# Side-chain preferences of a minibinder against a bacterial CMP deaminase

The surface that the binder covered on its target, a bacterial CMP deaminase, comprised one face of an N-terminal helix, an adjoining strand and a hydrophobic patch at the end of a later helix. The binder was a 78-residue protein of three helices preceded by a short loop.

Target sequence: MADTKSTRPDMDEYMMSIAVGVRSRANCLGSHIGAVLARDGHIVSTGYNGTPHKTSNCDEGGCARCSNKNLYPPGTGYDMCICVHAEQNALLSAARFGISVEGSLLYTTWQPCFSCTKEMLQAGVRGVRYGEEWEPKPELKEEYERLQSYFPDGVNRVPLPEGAESHRPNE

Starting binder sequence: MFSSKFLSPEMMRLYEQFDENYPYKKGVQNDPELYRQMMDELERALDAYDRGEISFPEFHLRQLRIKIRYMKRVRDAQ

Computed backbone of the complex, before any changes:
Amino acid sequence: MADTKSTRPDMDEYMMSIAVGVRSRANCLGSHIGAVLARDGHIVSTGYNGTPHKTSNCDEGGCARCSNKNLYPPGTGYDMCICVHAEQNALLSAARFGISVEGSLLYTTWQPCFSCTKEMLQAGVRGVRYGEEWEPKPELKEEYERLQSYFPDGVNRVPLPEGAESHRPNE
Amino acid sequence: MFSSKFLSPEMMRLYEQFDENYPYKKGVQNDPELYRQMMDELERALDAYDRGEISFPEFHLRQLRIKIRYMKRVRDAQ
């Protein structure tokens, strides 16, 4: 194979495509998100958003907030949402089974929220790569960016594979 | 809409098996001889990729297959 090495795919691009594959397993009535933790070119763990282990799936009525969105004023009721974020599930799966995530990169299809970002820092994740972005509220943007600045390998966008932009409901 | 050669049906099946067997990953890490055997196989797959004998998608599939096999060996020994 004359030029296989000269056409080596970007590792970030490839891991993000895996996160899109993981996303396809999500059963949340809201957004579908997939995440991959990788270290030294190997998958450490994966996660997609959904209700906690041994509870009913979100699309089966397992989360009251997601099933009853029309009963909540905009921006309210999220305390009642039991769906776990893809990033959290990747970290918690590793923790549950005793796998260190220290020094890993987190690839996720959607820019992580403030809470997930704190948790990744505490877990020793060295960097984040995300596919789709959202805009923080202006009053919180500076603090979010400051939190992101603590990652040794940064928080950077990596475009999703062509045609993989998220849609609501499920594609 | 979304159509990517990176998301083959085979790859999806391997991710499901990876998740299913994830509880046994620690057991591989804690067994020095088993871990060494797995790493030798992973290195051979990487070498094949570096020599241009396999594509990057095939290399990735081999990595998943190898990891799943060693996790299953831990599972089956319990």

On the target, the helix presented Met11, Tyr14 and Ile18, with Arg8 and Arg25 at either end of this nonpolar stretch. The strand ran through His42, Ile43 and Val44 to Thr46, and the patch included Phe97 and Ile99. All structures and effects of edits were inferred from computational prediction, not measured. Each step applied a pair of edits to the running best, so an outcome belonged to the pair.

1. F56V+P57E gave a large predicted gain over the starting design. In the binder's third helix, Phe56 had rested against the target's Pro9, Met11 and Tyr14; valine kept the latter two and exchanged Pro9 for Asp10. Glu57, like the proline, lay against target Tyr14. The binder shifted, and its Phe6 reached target Val20 and Pro161 as its Phe2 left them. A smaller side chain at 56 or the removal of proline may have let the helix settle more comfortably. Both edits were carried forward.

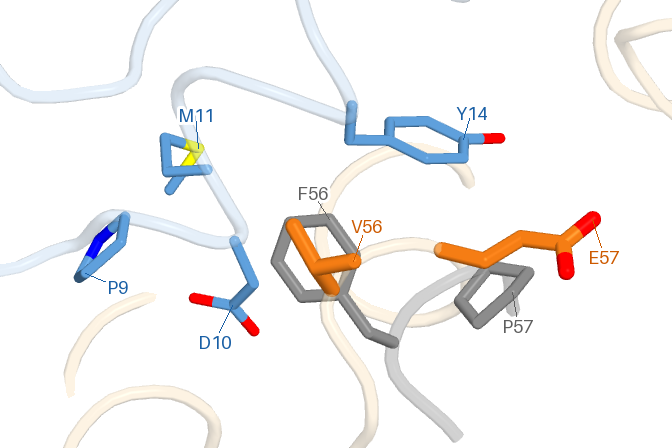
F56V+P57E beside target Pro9, Asp10, Met11 and Tyr14, with old side chains in gray, new ones in orange and target residues in blue. Here and below, any dashes link polar atoms that lie close in one sampled model; the description keeps to bonds found in a majority of the models.

2. Y15L+Y22K left the modelled interaction about as strong as in the running best and was not kept. In the first helix, binder Tyr15 had touched target Val22 and hydrogen-bonded to Arg25 and Thr46, whereas leucine met only Ile18. Binder Lys22 lost the tyrosine's hydrogen bond to the target's Val44 backbone but formed one to Ser93 and stayed against Phe97 and Ile99. A new bond from binder Asp19 to target Thr46 may have helped offset the losses.

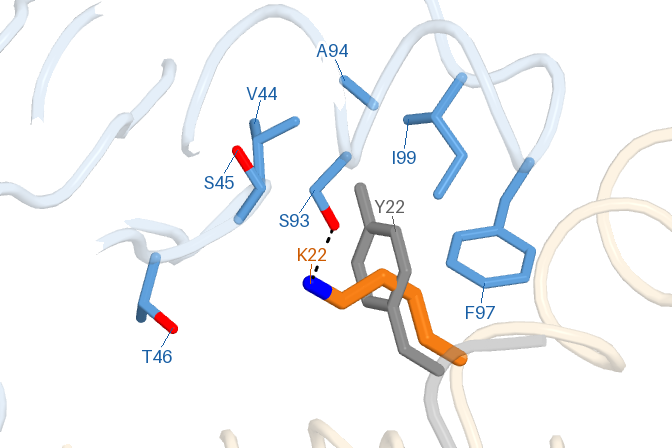
Y22K among target Val44, Ser93, Phe97 and Ile99.

3. Y15W+V56N was strongly disfavored by the calculation and was discarded. The variant could not be placed reliably, so its contacts were unknown. Tryptophan may have been too bulky for the site by target Val22, Arg25 and Thr46, or asparagine too polar to replace valine against target Met11 and Tyr14.

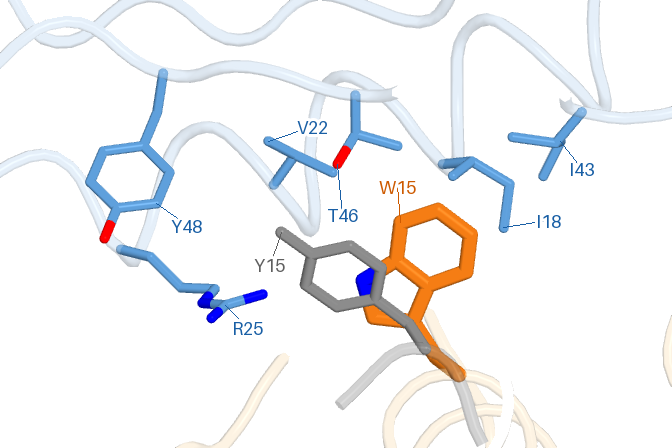
Y15W with target Ile18, Val22, Arg25 and Thr46.

4. F2D+Q63M produced a large predicted loss and was dropped. In the binder's loop, Phe2 had leaned on target Arg25, but aspartate found no lasting partner. In the third helix, Gln63 had touched target His42 and hydrogen-bonded to the backbone of Gly41 and Ile43; methionine, which has no amide, merely rested on Ile43. Binder Tyr15 also lost its bond to target Arg25. The missing polar contacts plausibly contributed.

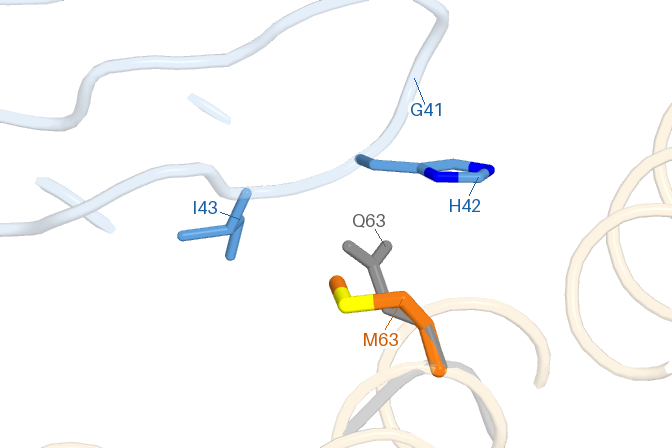
Q63M next to target Gly41, His42 and Ile43.

5. With K25Y+L64V the modelled interaction became weaker, and the running best stood. Tyrosine at binder position 25, in the first helix, contacted target Ile99 as lysine had, while shortening Leu64 in the third helix removed a marginal contact with target Ile43. Contacts elsewhere were both gained and lost, and none clearly explained the result.

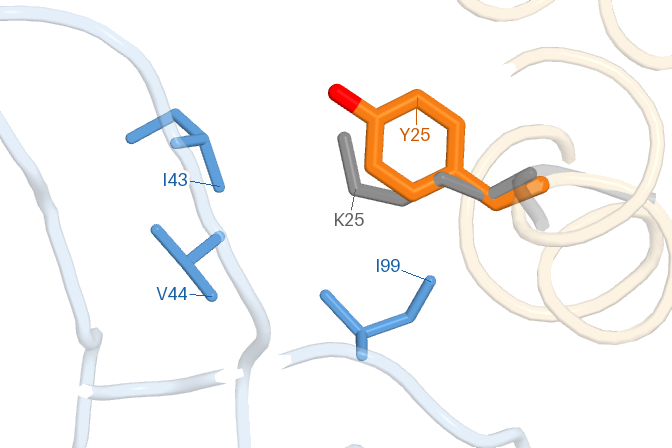
K25Y near target Ile43, Val44 and Ile99.

6. S4L+Y15S led to a large predicted loss and was rejected. No dependable arrangement of the complex emerged. Binder Ser4, in the loop, had only grazed target Val20 and Gly21, whereas Tyr15 had occupied the site by target Val22, Arg25 and Thr46. Serine may have offered too little nonpolar surface there, although harm from the new leucine could not be excluded.

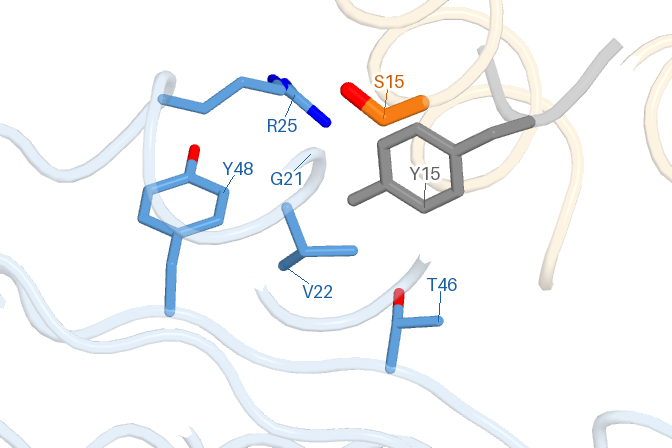
Y15S with target Val22, Arg25 and Thr46.

7. F59Y+K67Q was favored by the calculation. In the third helix, Tyr59 preserved the phenylalanine's contacts with target Met11 and Gly41 and added a hydrogen bond to the Gly41 backbone. Gln67 retained the lysine's bond to the backbone of target Ile43, without the charge. Binder Met39 reached target His42, although binder Gln63 and Tyr15 lost their bonds to target Gly41 and Thr46, respectively. The added hydroxyl was a plausible source of the gain, since it supplied a polar partner without sacrificing ring packing. Both edits entered the running best.

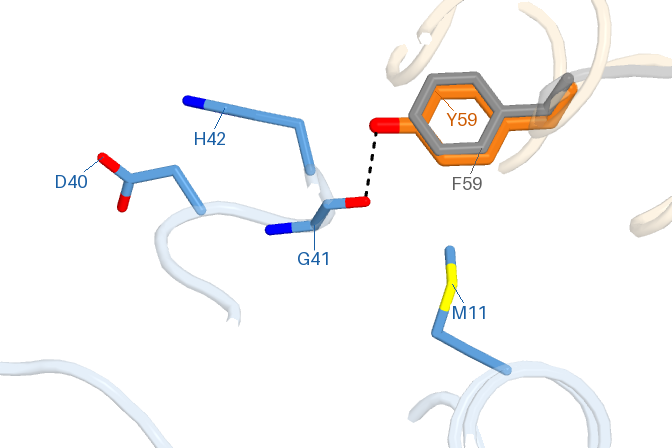
F59Y beside target Met11, Asp40, Gly41 and His42.

8. F2K+L7I made no appreciable difference to the prediction and was not retained. By now binder Phe2 only brushed target Ser24, and lysine held no stable contact. Further along the loop, Ile7 kept the leucine's contacts with target Ser17 and Ile18 and traded Tyr14 for Gly21, apparently an even exchange between similar aliphatic side chains.

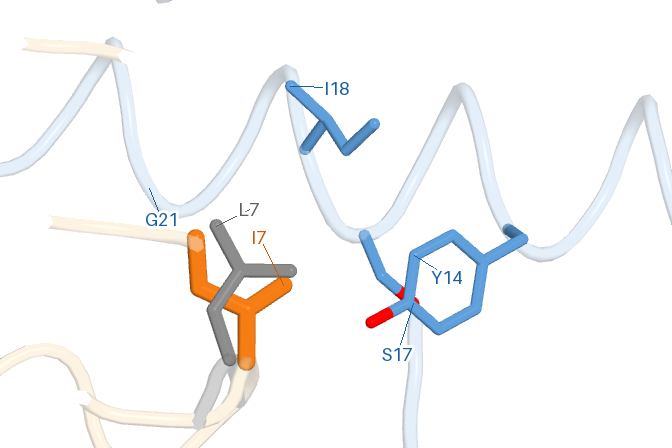
L7I alongside target Tyr14, Ser17, Ile18 and Gly21.

9. K25L+E57Y made the modelled interaction much weaker and was set aside. Binder Leu25 added target Val44 to the existing contact with Ile99, but Tyr57 lost the glutamate's hold on target Tyr14. The binder moved, and its Phe6 left target Val20, Pro161 and Gly163. This displacement may have outweighed the extra nonpolar contact.

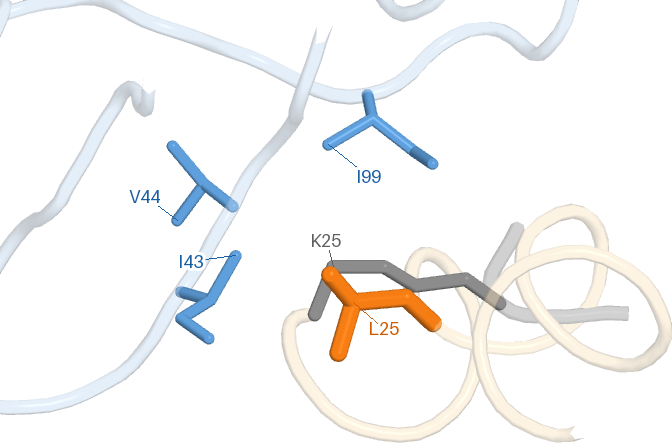
K25L near target Ile43, Val44 and Ile99.

10. The calculation strongly disfavored F18I+Q63V, which was not kept. Binder Phe18, in the first helix, had covered target Ile43, and binder Gln63 had adjoined target His42; the variant's placement was too uncertain to assign new contacts. Both replacements were smaller and β-branched, and may have reached the strand poorly or destabilized their helices.

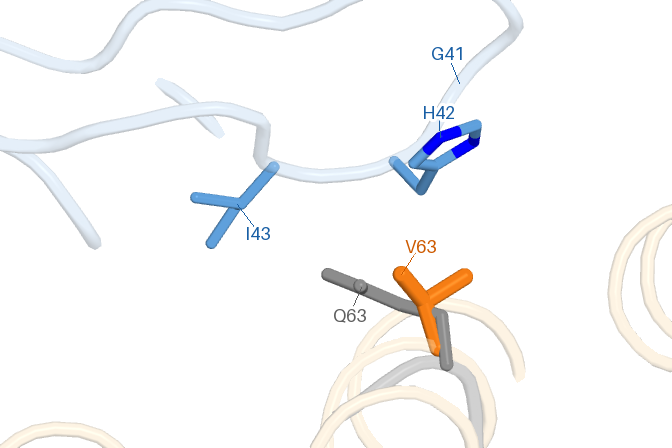
Q63V, with the variant laid onto the earlier design's pose, beside target Gly41, His42 and Ile43.

11. F6R+V56Y brought a large predicted loss and was discarded. Binder Phe6 had nestled among target Val20, Pro161, Gly163 and Ala164, an uncharged site that arginine failed to engage. Tyr56 touched the same target residues as valine (Asp10, Met11 and Tyr14), but binder Tyr49 lost its packing against Asp10. Release of the loop seemed a likely cause, though crowding by a ring at 56 would also agree with step 1.

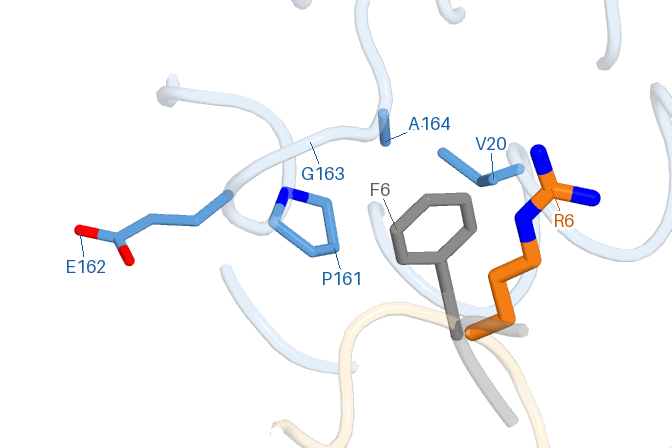
F6R with target Val20, Pro161, Gly163 and Ala164.

12. F2Y+S3N was essentially neutral in the calculation, leaving the running best unchanged. Both original loop residues had scarcely reached target Ser24. Tyr2 now lay against target Gly21, Val22 and Arg25, and the backbone of binder Asn3 hydrogen-bonded to Ser24. The cost of ordering a flexible terminus may have cancelled these additions.

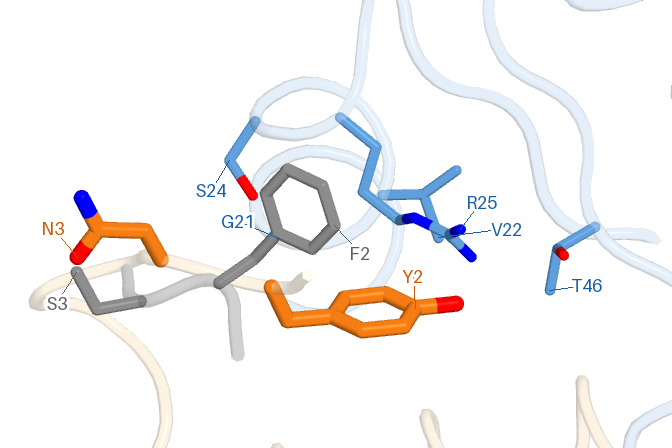
F2Y+S3N near target Gly21, Val22, Ser24 and Arg25.

13. After Y59I+Q63K the modelled interaction was far weaker, and neither edit was kept. Ile59 lost the tyrosine's packing and hydrogen bond at target Gly41 and only skimmed Met11. Binder Lys63 bonded to the Gly41 backbone instead, but gave up the glutamine's contact with target His42. A bond to Gly41 alone apparently could not make up for the lost packing or the added charge.

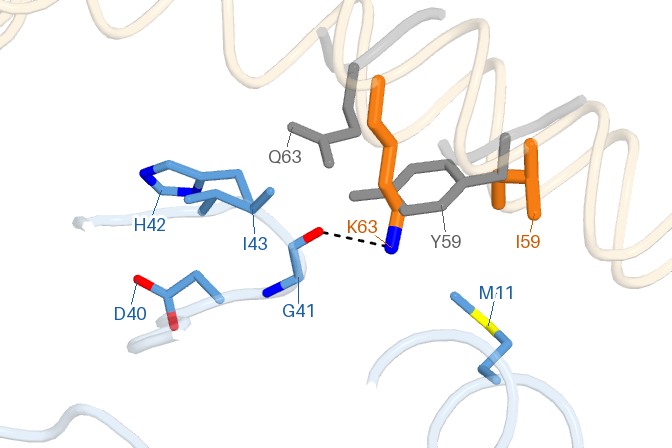
Y59I+Q63K beside target Met11, Gly41, His42 and Ile43.

14. Y15V+Q29I yielded neither a clear predicted gain nor a loss and was not carried forward. Valine lost the tyrosine's hydrogen bond to target Arg25 and made only glancing contacts, while Ile29, also in the first helix, settled on target Ile99, which glutamine had hardly reached. As in step 2, binder Asp19 gained a bond to target Thr46, so compensation may again have masked the loss of the ring.

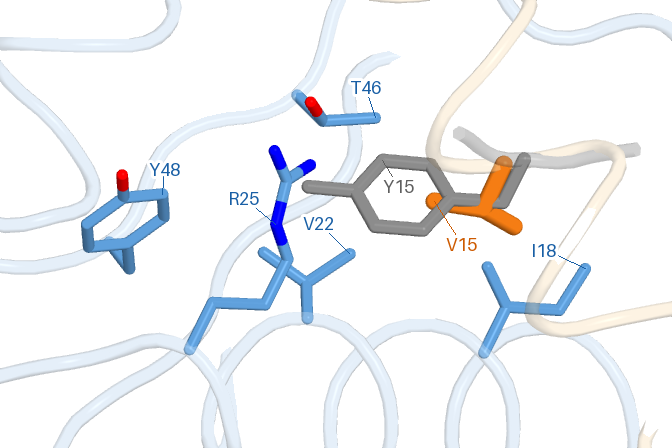
Y15V with target Ile18, Val22, Arg25 and Thr46.

15. F2W+S3T left the prediction about level and was not adopted. In place of two faint contacts with target Ser24, binder Trp2 rested on target Arg25 and the backbone of binder Thr3 bonded to Ser24. As in step 12, extra contacts at the tip of the loop seemed to matter little.

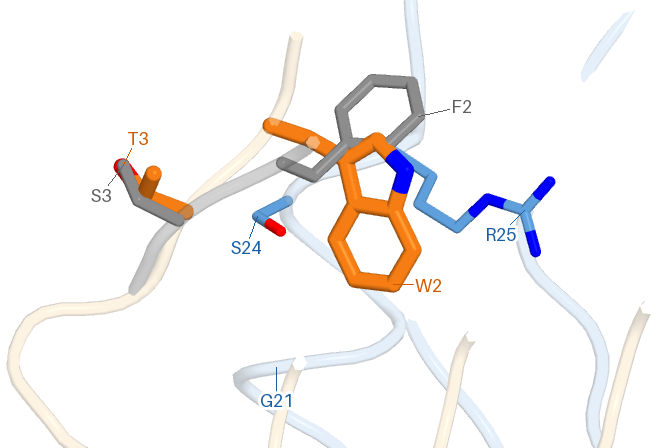
F2W+S3T near target Gly21, Ser24 and Arg25.

The best design overall was that of step 7, which carried F56V+P57E+F59Y+K67Q and was strongly favored over the start by the calculation.

Final binder sequence: MFSSKFLSPEMMRLYEQFDENYPYKKGVQNDPELYRQMMDELERALDAYDRGEISVEEYHLRQLRIQIRYMKRVRDAQ

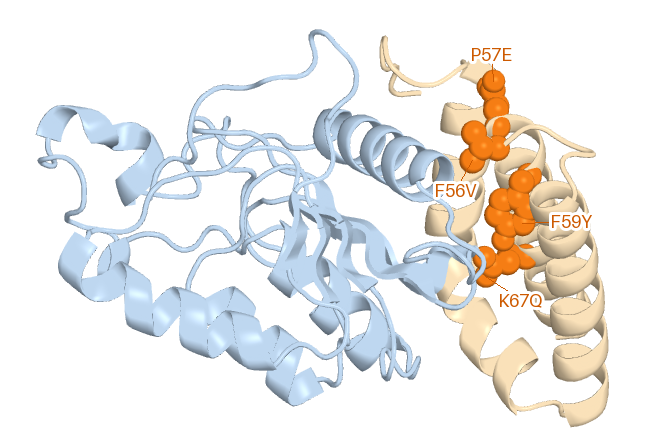
The final complex, with the target in pale blue, the binder in pale orange and the side chains of F56V+P57E+F59Y+K67Q as orange spheres.

Within the limits of paired edits, the predictions favored a third helix fitted closely to the target's helix and strand. This meant a compact valine at binder position 56 against target Met11 and Tyr14, with glutamate beside it at 57, a tyrosine at 59 bonding to target Gly41, and neutral amides at 63 and 67 along target His42 and Ile43. Phenylalanines at binder positions 6 and 18 covered nonpolar sites at target Val20 and Ile43. Salt bridges from binder Asp19 and Asp50 to target Arg25 and Arg8, and the packing of binder His60 on the target helix, were present but never tested.

The calculation was more permissive at binder position 15, where tyrosine, leucine and valine all appeared in comparable designs, at 22, where lysine could also lie on target Phe97 and Ile99, and at 2 and 3, where added contacts brought no advantage. The changes to avoid, each seen only alongside a second edit, were replacement of binder Gln63, removal of the ring at 6, 18 or 59, tryptophan or serine at 15, asparagine or an aromatic residue at 56, tyrosine at 57, and tyrosine or leucine in place of Lys25.